The target is a MarR family transcriptional regulator from Pseudomonadota. Its site is mostly helical, mixing nonpolar patches with polar side chains and positively charged arginines.

Target sequence: MDQDPLAFRLFNEIGIISQLSAAIMTRVLPHGLSMAQFGVLNHFVRLGGERTPAKLANAFQVTRGAMTNTLTRLEAQGFVSLRADPDDGRGKIVQITDAGRQAREDALAVLMHEVAKLDGKVNWADIEEMLPKLEALRKILDEERFKAD

The starting design is a 94-residue minibinder: QEFEFDPSSDDLNELFDQFEKVYDEVLVALFEAKSSDEILDAFAQFTEIYEQFKERLAEFKEENPDDEQIDDYLKDIEFLYNQLEFFAEYLLDQ

Predicted structure:
């Protein structure tokens, strides 16, 4: 048969869905936010605390330079603050500001408005059944990357 | 549609910032495209911008051969390019 293997079809589908959703989000993000900038704000809102640029770069699987650029733009807009790391004379500590939290809330509200346009087209009960299966797969893949295949 | 990238800057971080902006704009243009011609046009422009930035990175590397940030940016832009190539190919197959 000419159909691609199941695992390849799955990963291919996930990749395309990721691109489609990213395009929708990018089109509607407020405050001139890029996807990279929104991702960082969302990370802080979801996980709390303070981060170094190196930890953020690792979390988002981008280079230190790319993350520094994103953080510089966010700081210029007042959405994060950077201060010297007392334990690393050359390092910085990053923290989201109240303005940054508000910008993330604004972005989420606009995104939910866009998602509402899918009502009647997407079976949300099917999505609820799908989510635990996707979470299980993500956990397996996360664990495998640390075991050095 | 027209995407703007000015490769003449001597600020590598500014160039990368421009490239990320172009990536986002091309992503949306591919998503909104209504014909194969629009897909091909948007992706061809992205390819040209990618090649321009690669050429500038090569120039920075020649002047700063030990700078690991340049190597990191090369990896980053190749990843981004491959992502939009994958998406464009999918759309063209529809």
């Amino acid at each position: 048969m000419d159909q691609d293997p199941l695992a390849f079809r799955l990963f291919n589908e996930i990749g395309i869905i990721s691109q489609l959703s990213a395009a929708i989000m990018t089109r509607v993000l407020p405050h001139g936010l890029s996807m990279a900038q929104f991702g960082v704000l969302n990370h802080f809102v979801r996980l709390g605390g303070e981060r170094t640029p190196a930890k953020l770069a690792n979390a988002f699987q981008v280079t230190r330079g790319a993350m520094t650029n994103t953080l510089t733009r966010l700081e210029a807009q007042g959405f994060v603050s950077l201060r010297a790391d007392p334990d690393d004379g050359r390092g910085k500590i990053v923290q989201i500001t109240d303005a940054g939290r508000q910008a993330r809330e604004d972005a989420l509200a606009v995104l939910m408005h866009e998602v509402a346009k899918l009502d009647g087209k997407v079976n949300w009960a099917d999505i609820e059944e799908m989510l635990p299966k996707l979470e299980a797969l993500r956990k397996i893949l996360d664990e495998e990357r640390f075991k050095a295949d | 549609q027209e995407f703007e990238f000015d490769p003449s800057s001597d600020d590598l971080n500014e160039l990368f910032d421009q490239f990320e902006k172009v990536y986002d704009e091309v992503l949306v243009a591919l998503f909104e495209a209504k014909s194969s011609d629009e897909i091909l046009d948007a992706f061809a422009q992205f390819t040209e911008i990618y090649e321009q930035f690669k050429e500038r990175l090569a120039e920075f590397k020649e002047e700063n051969p030990d700078d690991e940030q340049i190597d990191d940016y090369l990896k980053d832009i190749e990843f981004l390019y491959n992502q939009l190539e994958f998406f464009a190919e999918y759309l063209l197959d529809q």

All structures and outcomes here are computed, not measured. Each candidate is built on and compared with the baseline, the best design so far.

Does N13L/F16V/E32W/D72H gain or lose affinity relative to the starting design? It is predicted to lose a great deal. Originally, the binder's Asn13, Phe16 and Asp72 rest against the target's Asn69, Ala66 and Thr63, while binder Glu32 forms a salt bridge with target Arg27. The mutant cannot be placed reliably on the target, so no single mutation can be blamed.

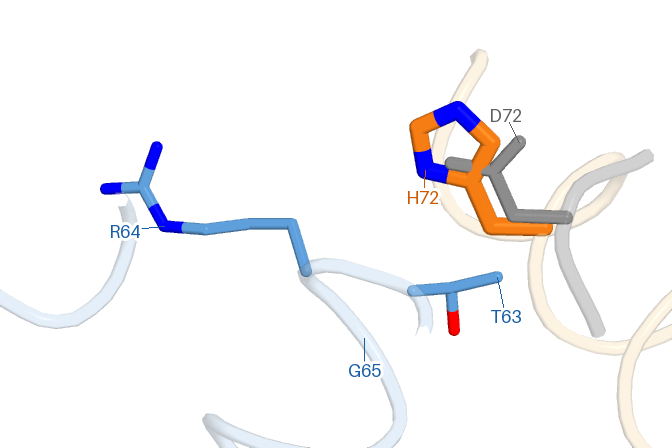
D72H beside target Thr63, Arg64 and Gly65, with the old side chain gray, the new one orange and target residues blue. Dashes in these pictures mark polar contacts in a single prediction; the description keeps to bonds found in a majority of the models.

Is D24S/E32Y affinity-enhancing, affinity-reducing or neutral? Affinity-reducing, by prediction. Binder Asp24 lies against target Thr26, which the shorter serine hardly reaches. Binder Tyr32 meets target Arg27 but cannot pair with its charge as glutamate does, and binder Val28 loses touch with that arginine. Either mutation could account for the loss.

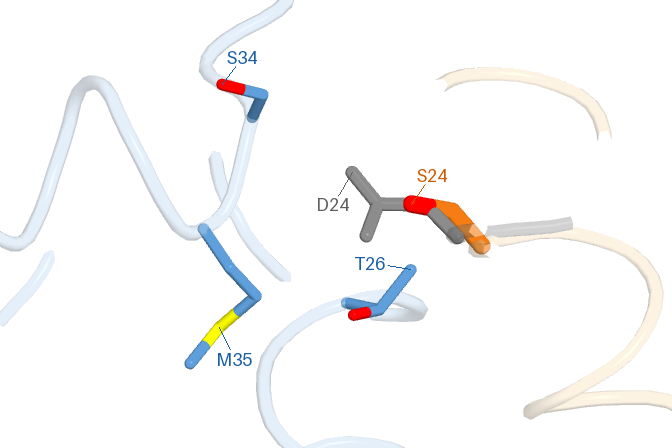
D24S with target Thr26, Ser34 and Met35.

Is the binder improved by Y73F/Q83K? The prediction says so, and this becomes the baseline. Removing the hydroxyl from binder Tyr73, in helix 3, trades a hydrogen bond to target Asn69 for packing against target Gly65. Glycine has no side chain, so a ring can lie close to its backbone. Binder Lys83 makes a backbone hydrogen bond to target Gln19, which the old glutamine only grazes. The credit could belong to either change.

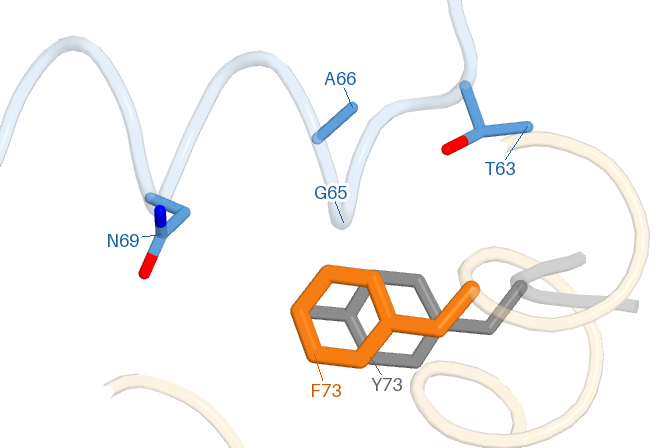
Y73F with target Thr63, Gly65, Ala66 and Asn69.

Does N13L/F31Y gain or lose affinity? Neither, in the model, so the baseline stays. Binder position 13 only brushes the target with either side chain. Tyrosine at binder position 31 covers target Leu20, Ala23 and Ile24 just as phenylalanine does, suggesting that this patch accepts both rings. A hydrogen bond also appears between binder Glu20 and target Asn69, without a net benefit.

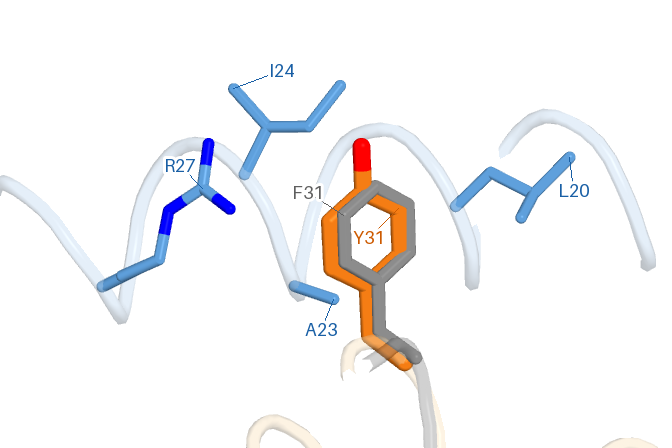
F31Y with target Leu20, Ala23, Ile24 and Arg27.

How should we class F31Y/F87R: enhancing, reducing or neutral? It sharply reduces predicted affinity, and no dependable binding arrangement emerges. Since F31Y is tolerated in the previous candidate, suspicion falls on F87R. Binder Phe87 sits against target Gln19 and Leu20, and burying a charged arginine beside a leucine is likely to be costly.

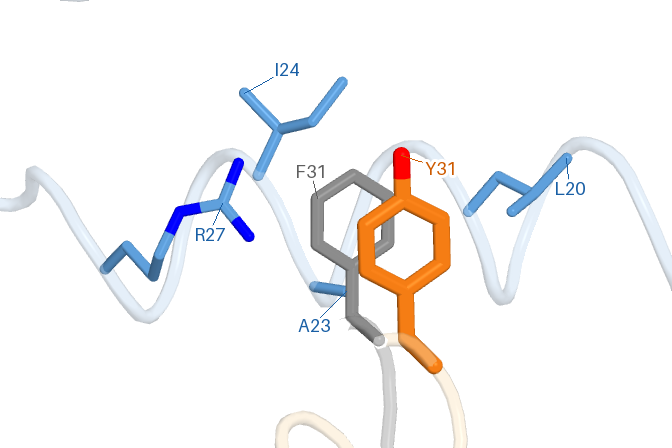
F31Y beside target Leu20, Ala23, Ile24 and Arg27.

Does N13L/E14P/F87Q/Y90E improve the binder? It appears not; predicted binding is far worse, and the complex is uncertain. In the baseline, binder Asn13 and Glu14 are peripheral, while Phe87 and Tyr90 cover the target's Leu20 and Ile16. Polar replacements probably suit that greasy surface poorly, and proline may also disrupt the binder's helix 1.

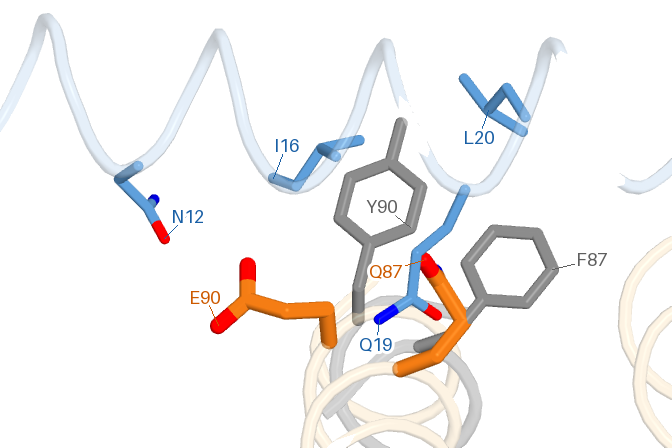
F87Q and Y90E with target Asn12, Ile16, Gln19 and Leu20.

Is affinity gained or lost with F73L/K75F? Lost, according to the prediction. Binder Phe73 lies on target Gly65, whereas leucine finds no lasting contact. Binder Phe75 settles against target Thr63, which lysine only skims, and binder Glu20 gains a hydrogen bond to target Asn69. These additions do not compensate, perhaps because the flat ring over the glycine matters more.

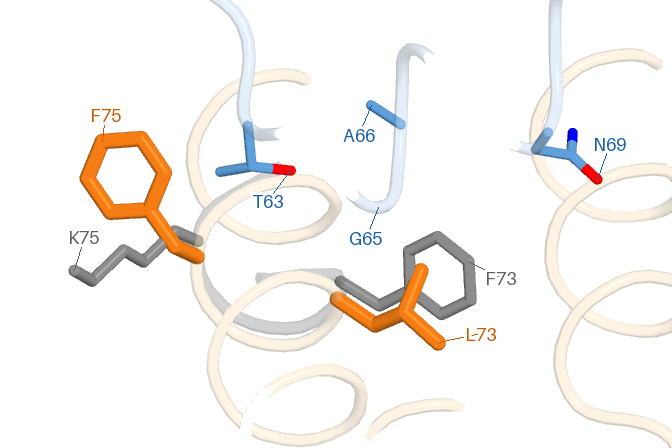
F73L and K75F with target Thr63, Gly65, Ala66 and Asn69.

Does F16N/D76Q enhance affinity, reduce it or leave it alone? It reduces computed affinity. Binder Phe16 covers target Ala66 and Asn69, but the smaller asparagine scarcely reaches Ala66. Binder Gln76 keeps aspartate's partner, target Thr63, now hydrogen bonding to its backbone. Although binder Asn13 and Asp17 pick up contact with target Asn69, the missing ring is a plausible cause of the loss.

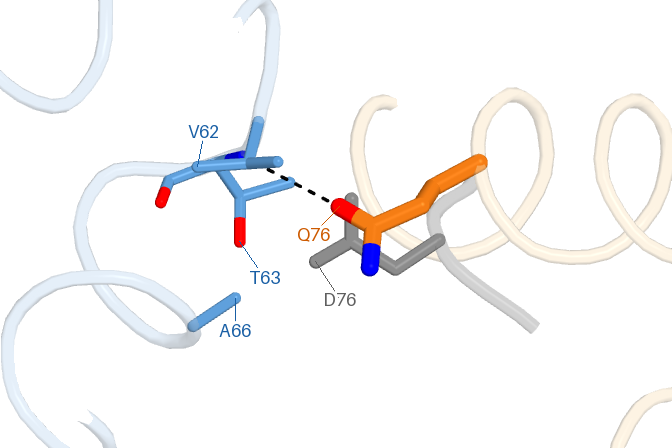
D76Q with target Val62, Thr63 and Ala66.

Is D17R/D72S an improvement? Apparently not; modelled binding worsens. Binder Asp17 forms a salt bridge with target Arg73. Arginine preserves its hydrogen bond to target Asn69 but puts positive charge beside positive charge. Binder Ser72 still touches target Thr63, yet lacks aspartate's hydrogen bond to the backbone of target Gly65. Both changes may hurt.

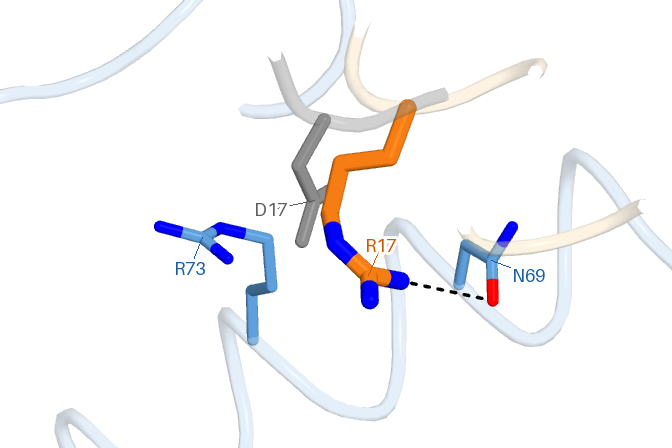
D17R with target Asn69 and Arg73.

Does D17S/K21D/F31Y/K34E gain or lose affinity against the baseline? It is predicted to gain, and all four mutations carry forward. Binder Ser17 gives up the salt bridge to target Arg73, while still touching it and hydrogen bonding to target Asn69. Binder Asp21, replacing a lysine with no lasting contact, now pairs with that arginine, as does binder Glu20. Binder Tyr31 keeps the old ring's contacts, and loop position 34 stays off the target. Better charge matching is the likeliest explanation, though no mutation is tested alone.

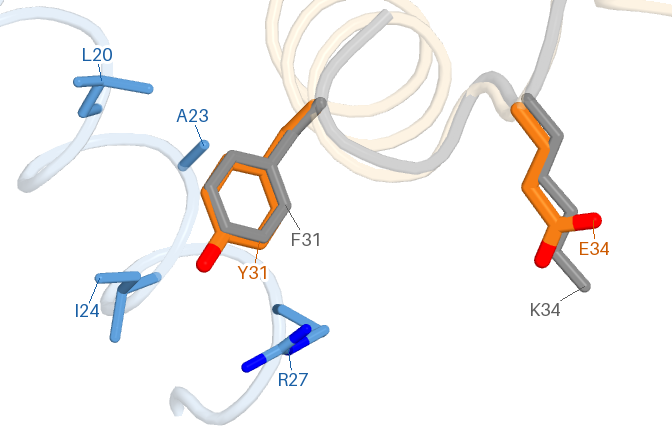
F31Y and K34E with target Leu20, Ala23, Ile24 and Arg27.

Would you call D24Y/F87L enhancing, reducing or neutral? The prediction is neutral, and the baseline holds. Binder Tyr24 reaches beyond target Thr26 to Ser34 and Met35, and hydrogen bonds to the backbone of target Ala36. Binder Leu87 keeps target Gln19 but loses Leu20, while binder Phe86 slips off target Gly15. The gains and losses may cancel.

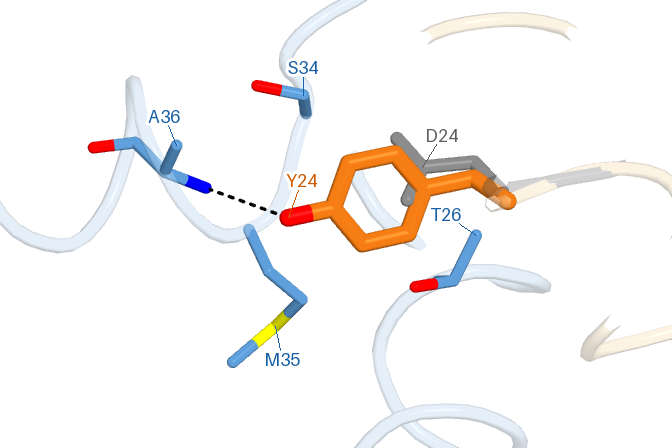
D24Y with target Thr26, Ser34, Met35 and Ala36.

Is the binder better with V28A/F73L/F86Y/F87M? It appears not; expected binding falls steeply, with no trustworthy complex to inspect. All the replaced residues contact the target in the baseline: Val28 at target Thr26 and Arg27, Phe73 at target Gly65, Phe86 at target Asn12, Gly15 and Ile16, and Phe87 at target Gln19 and Leu20. Reshaping so much packing at once may spoil the fit.

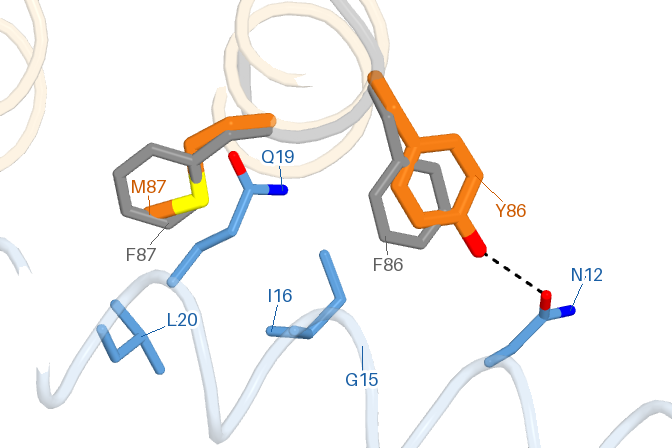
F86Y and F87M with target Asn12, Gly15, Ile16, Gln19 and Leu20.

Does affinity rise or fall with Y31F/F86V? It falls in the model. Binder Phe31 keeps tyrosine's contacts and adds target Arg27, and binder Tyr23 gains a hydrogen bond to target Gln19. The likelier culprit is binder Val86, which only grazes target Ile16 and seems too short to span Asn12 and Gly15 as phenylalanine does.

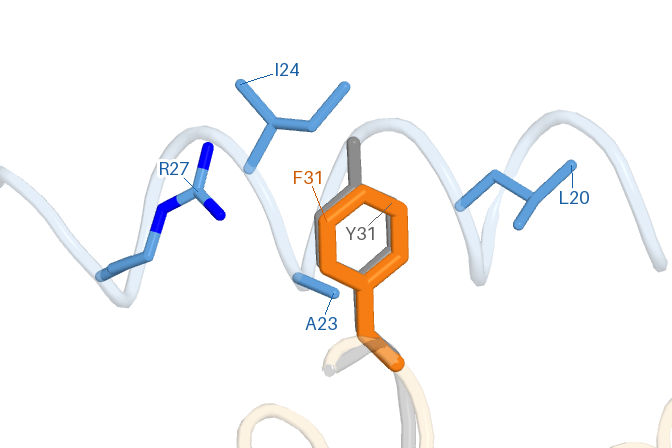
Y31F with target Leu20, Ala23, Ile24 and Arg27.

Is E20P/K83M/F86H/Y90W enhancing, reducing or neutral? Strongly reducing, by prediction. Binder Met83 retains the backbone hydrogen bond to target Gln19. Binder His86 hydrogen bonds to target Asn12 but leaves Gly15, and binder Trp90 extends from target Ile16 to Leu20. Meanwhile, binder Pro20 loses glutamate's salt bridge to target Arg73, and binder Phe16 and Ser17 lose their hold on target Asn69. That spreading damage suggests proline distorts helix 1.

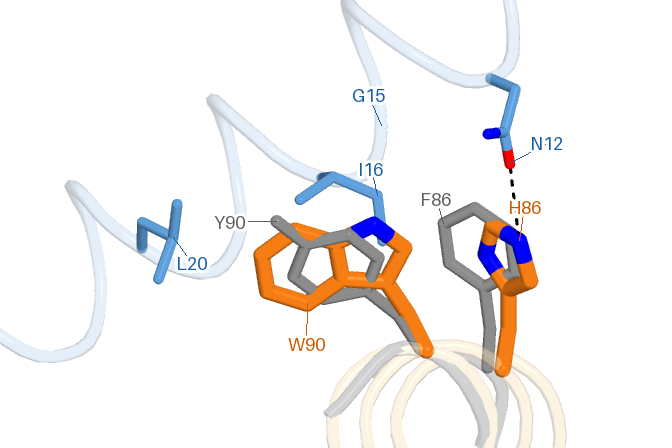
F86H and Y90W with target Asn12, Gly15, Ile16 and Leu20.

Does F60L/Q69L improve the binder? It appears so; predicted binding strengthens, and both mutations are kept. Binder Leu69 nestles against target Gly65, whereas glutamine has no stable contact, so added nonpolar packing may explain the gain. Binder position 60, in helix 2, stays off the target, and contacts cannot tell us what it contributes.

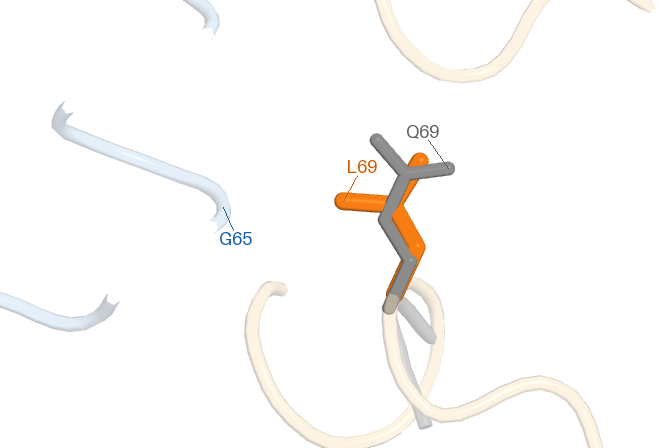
Q69L with target Gly65.

The best design overall carries D17S/K21D/F31Y/K34E/F60L/Q69L/Y73F/Q83K. Its interface is modelled with confidence, and it is predicted to bind far better than the start.

Final sequence: QEFEFDPSSDDLNELFSQFEDVYDEVLVALYEAESSDEILDAFAQFTEIYEQFKERLAELKEENPDDELIDDFLKDIEFLYNKLEFFAEYLLDQ

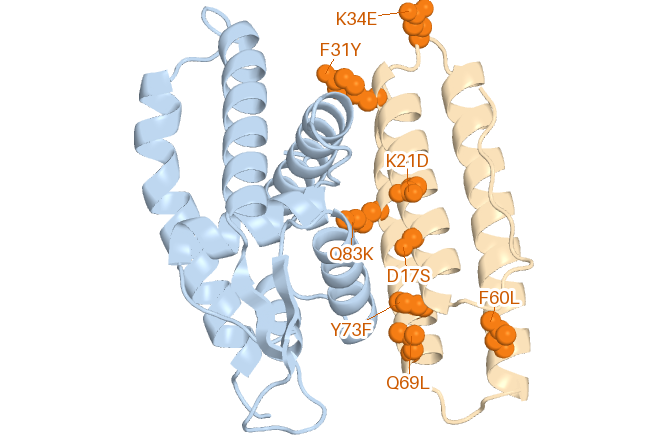
The final complex, with the target pale blue, the binder pale orange and side chains that differ from the start as orange spheres.

So what does this target want? The predictions favor nonpolar coverage from binder helices 1 and 3. Binder Phe86, Phe87 and Tyr90 cover the target's Asn12 to Leu20 stretch, and binder Leu27, Val28 and an aromatic ring at 31 continue toward target Arg27. Around target Gly65 and Ala66, they favor binder Phe16, Leu69 and Phe73, with Asp72 and Asp76 supplying hydrogen bonds.

They also favor acids facing the target's arginines: binder Glu20 and Asp21 for Arg73, and binder Glu32 for Arg27. A small polar side chain at binder position 17 serves target Asn69. Because mutations come in groups, the cautions are inferences: in the binder, avoid positive charge facing target Arg73, proline within helix 1, charged or polar residues at 87, and smaller replacements for the rings at 16, 73 and 86.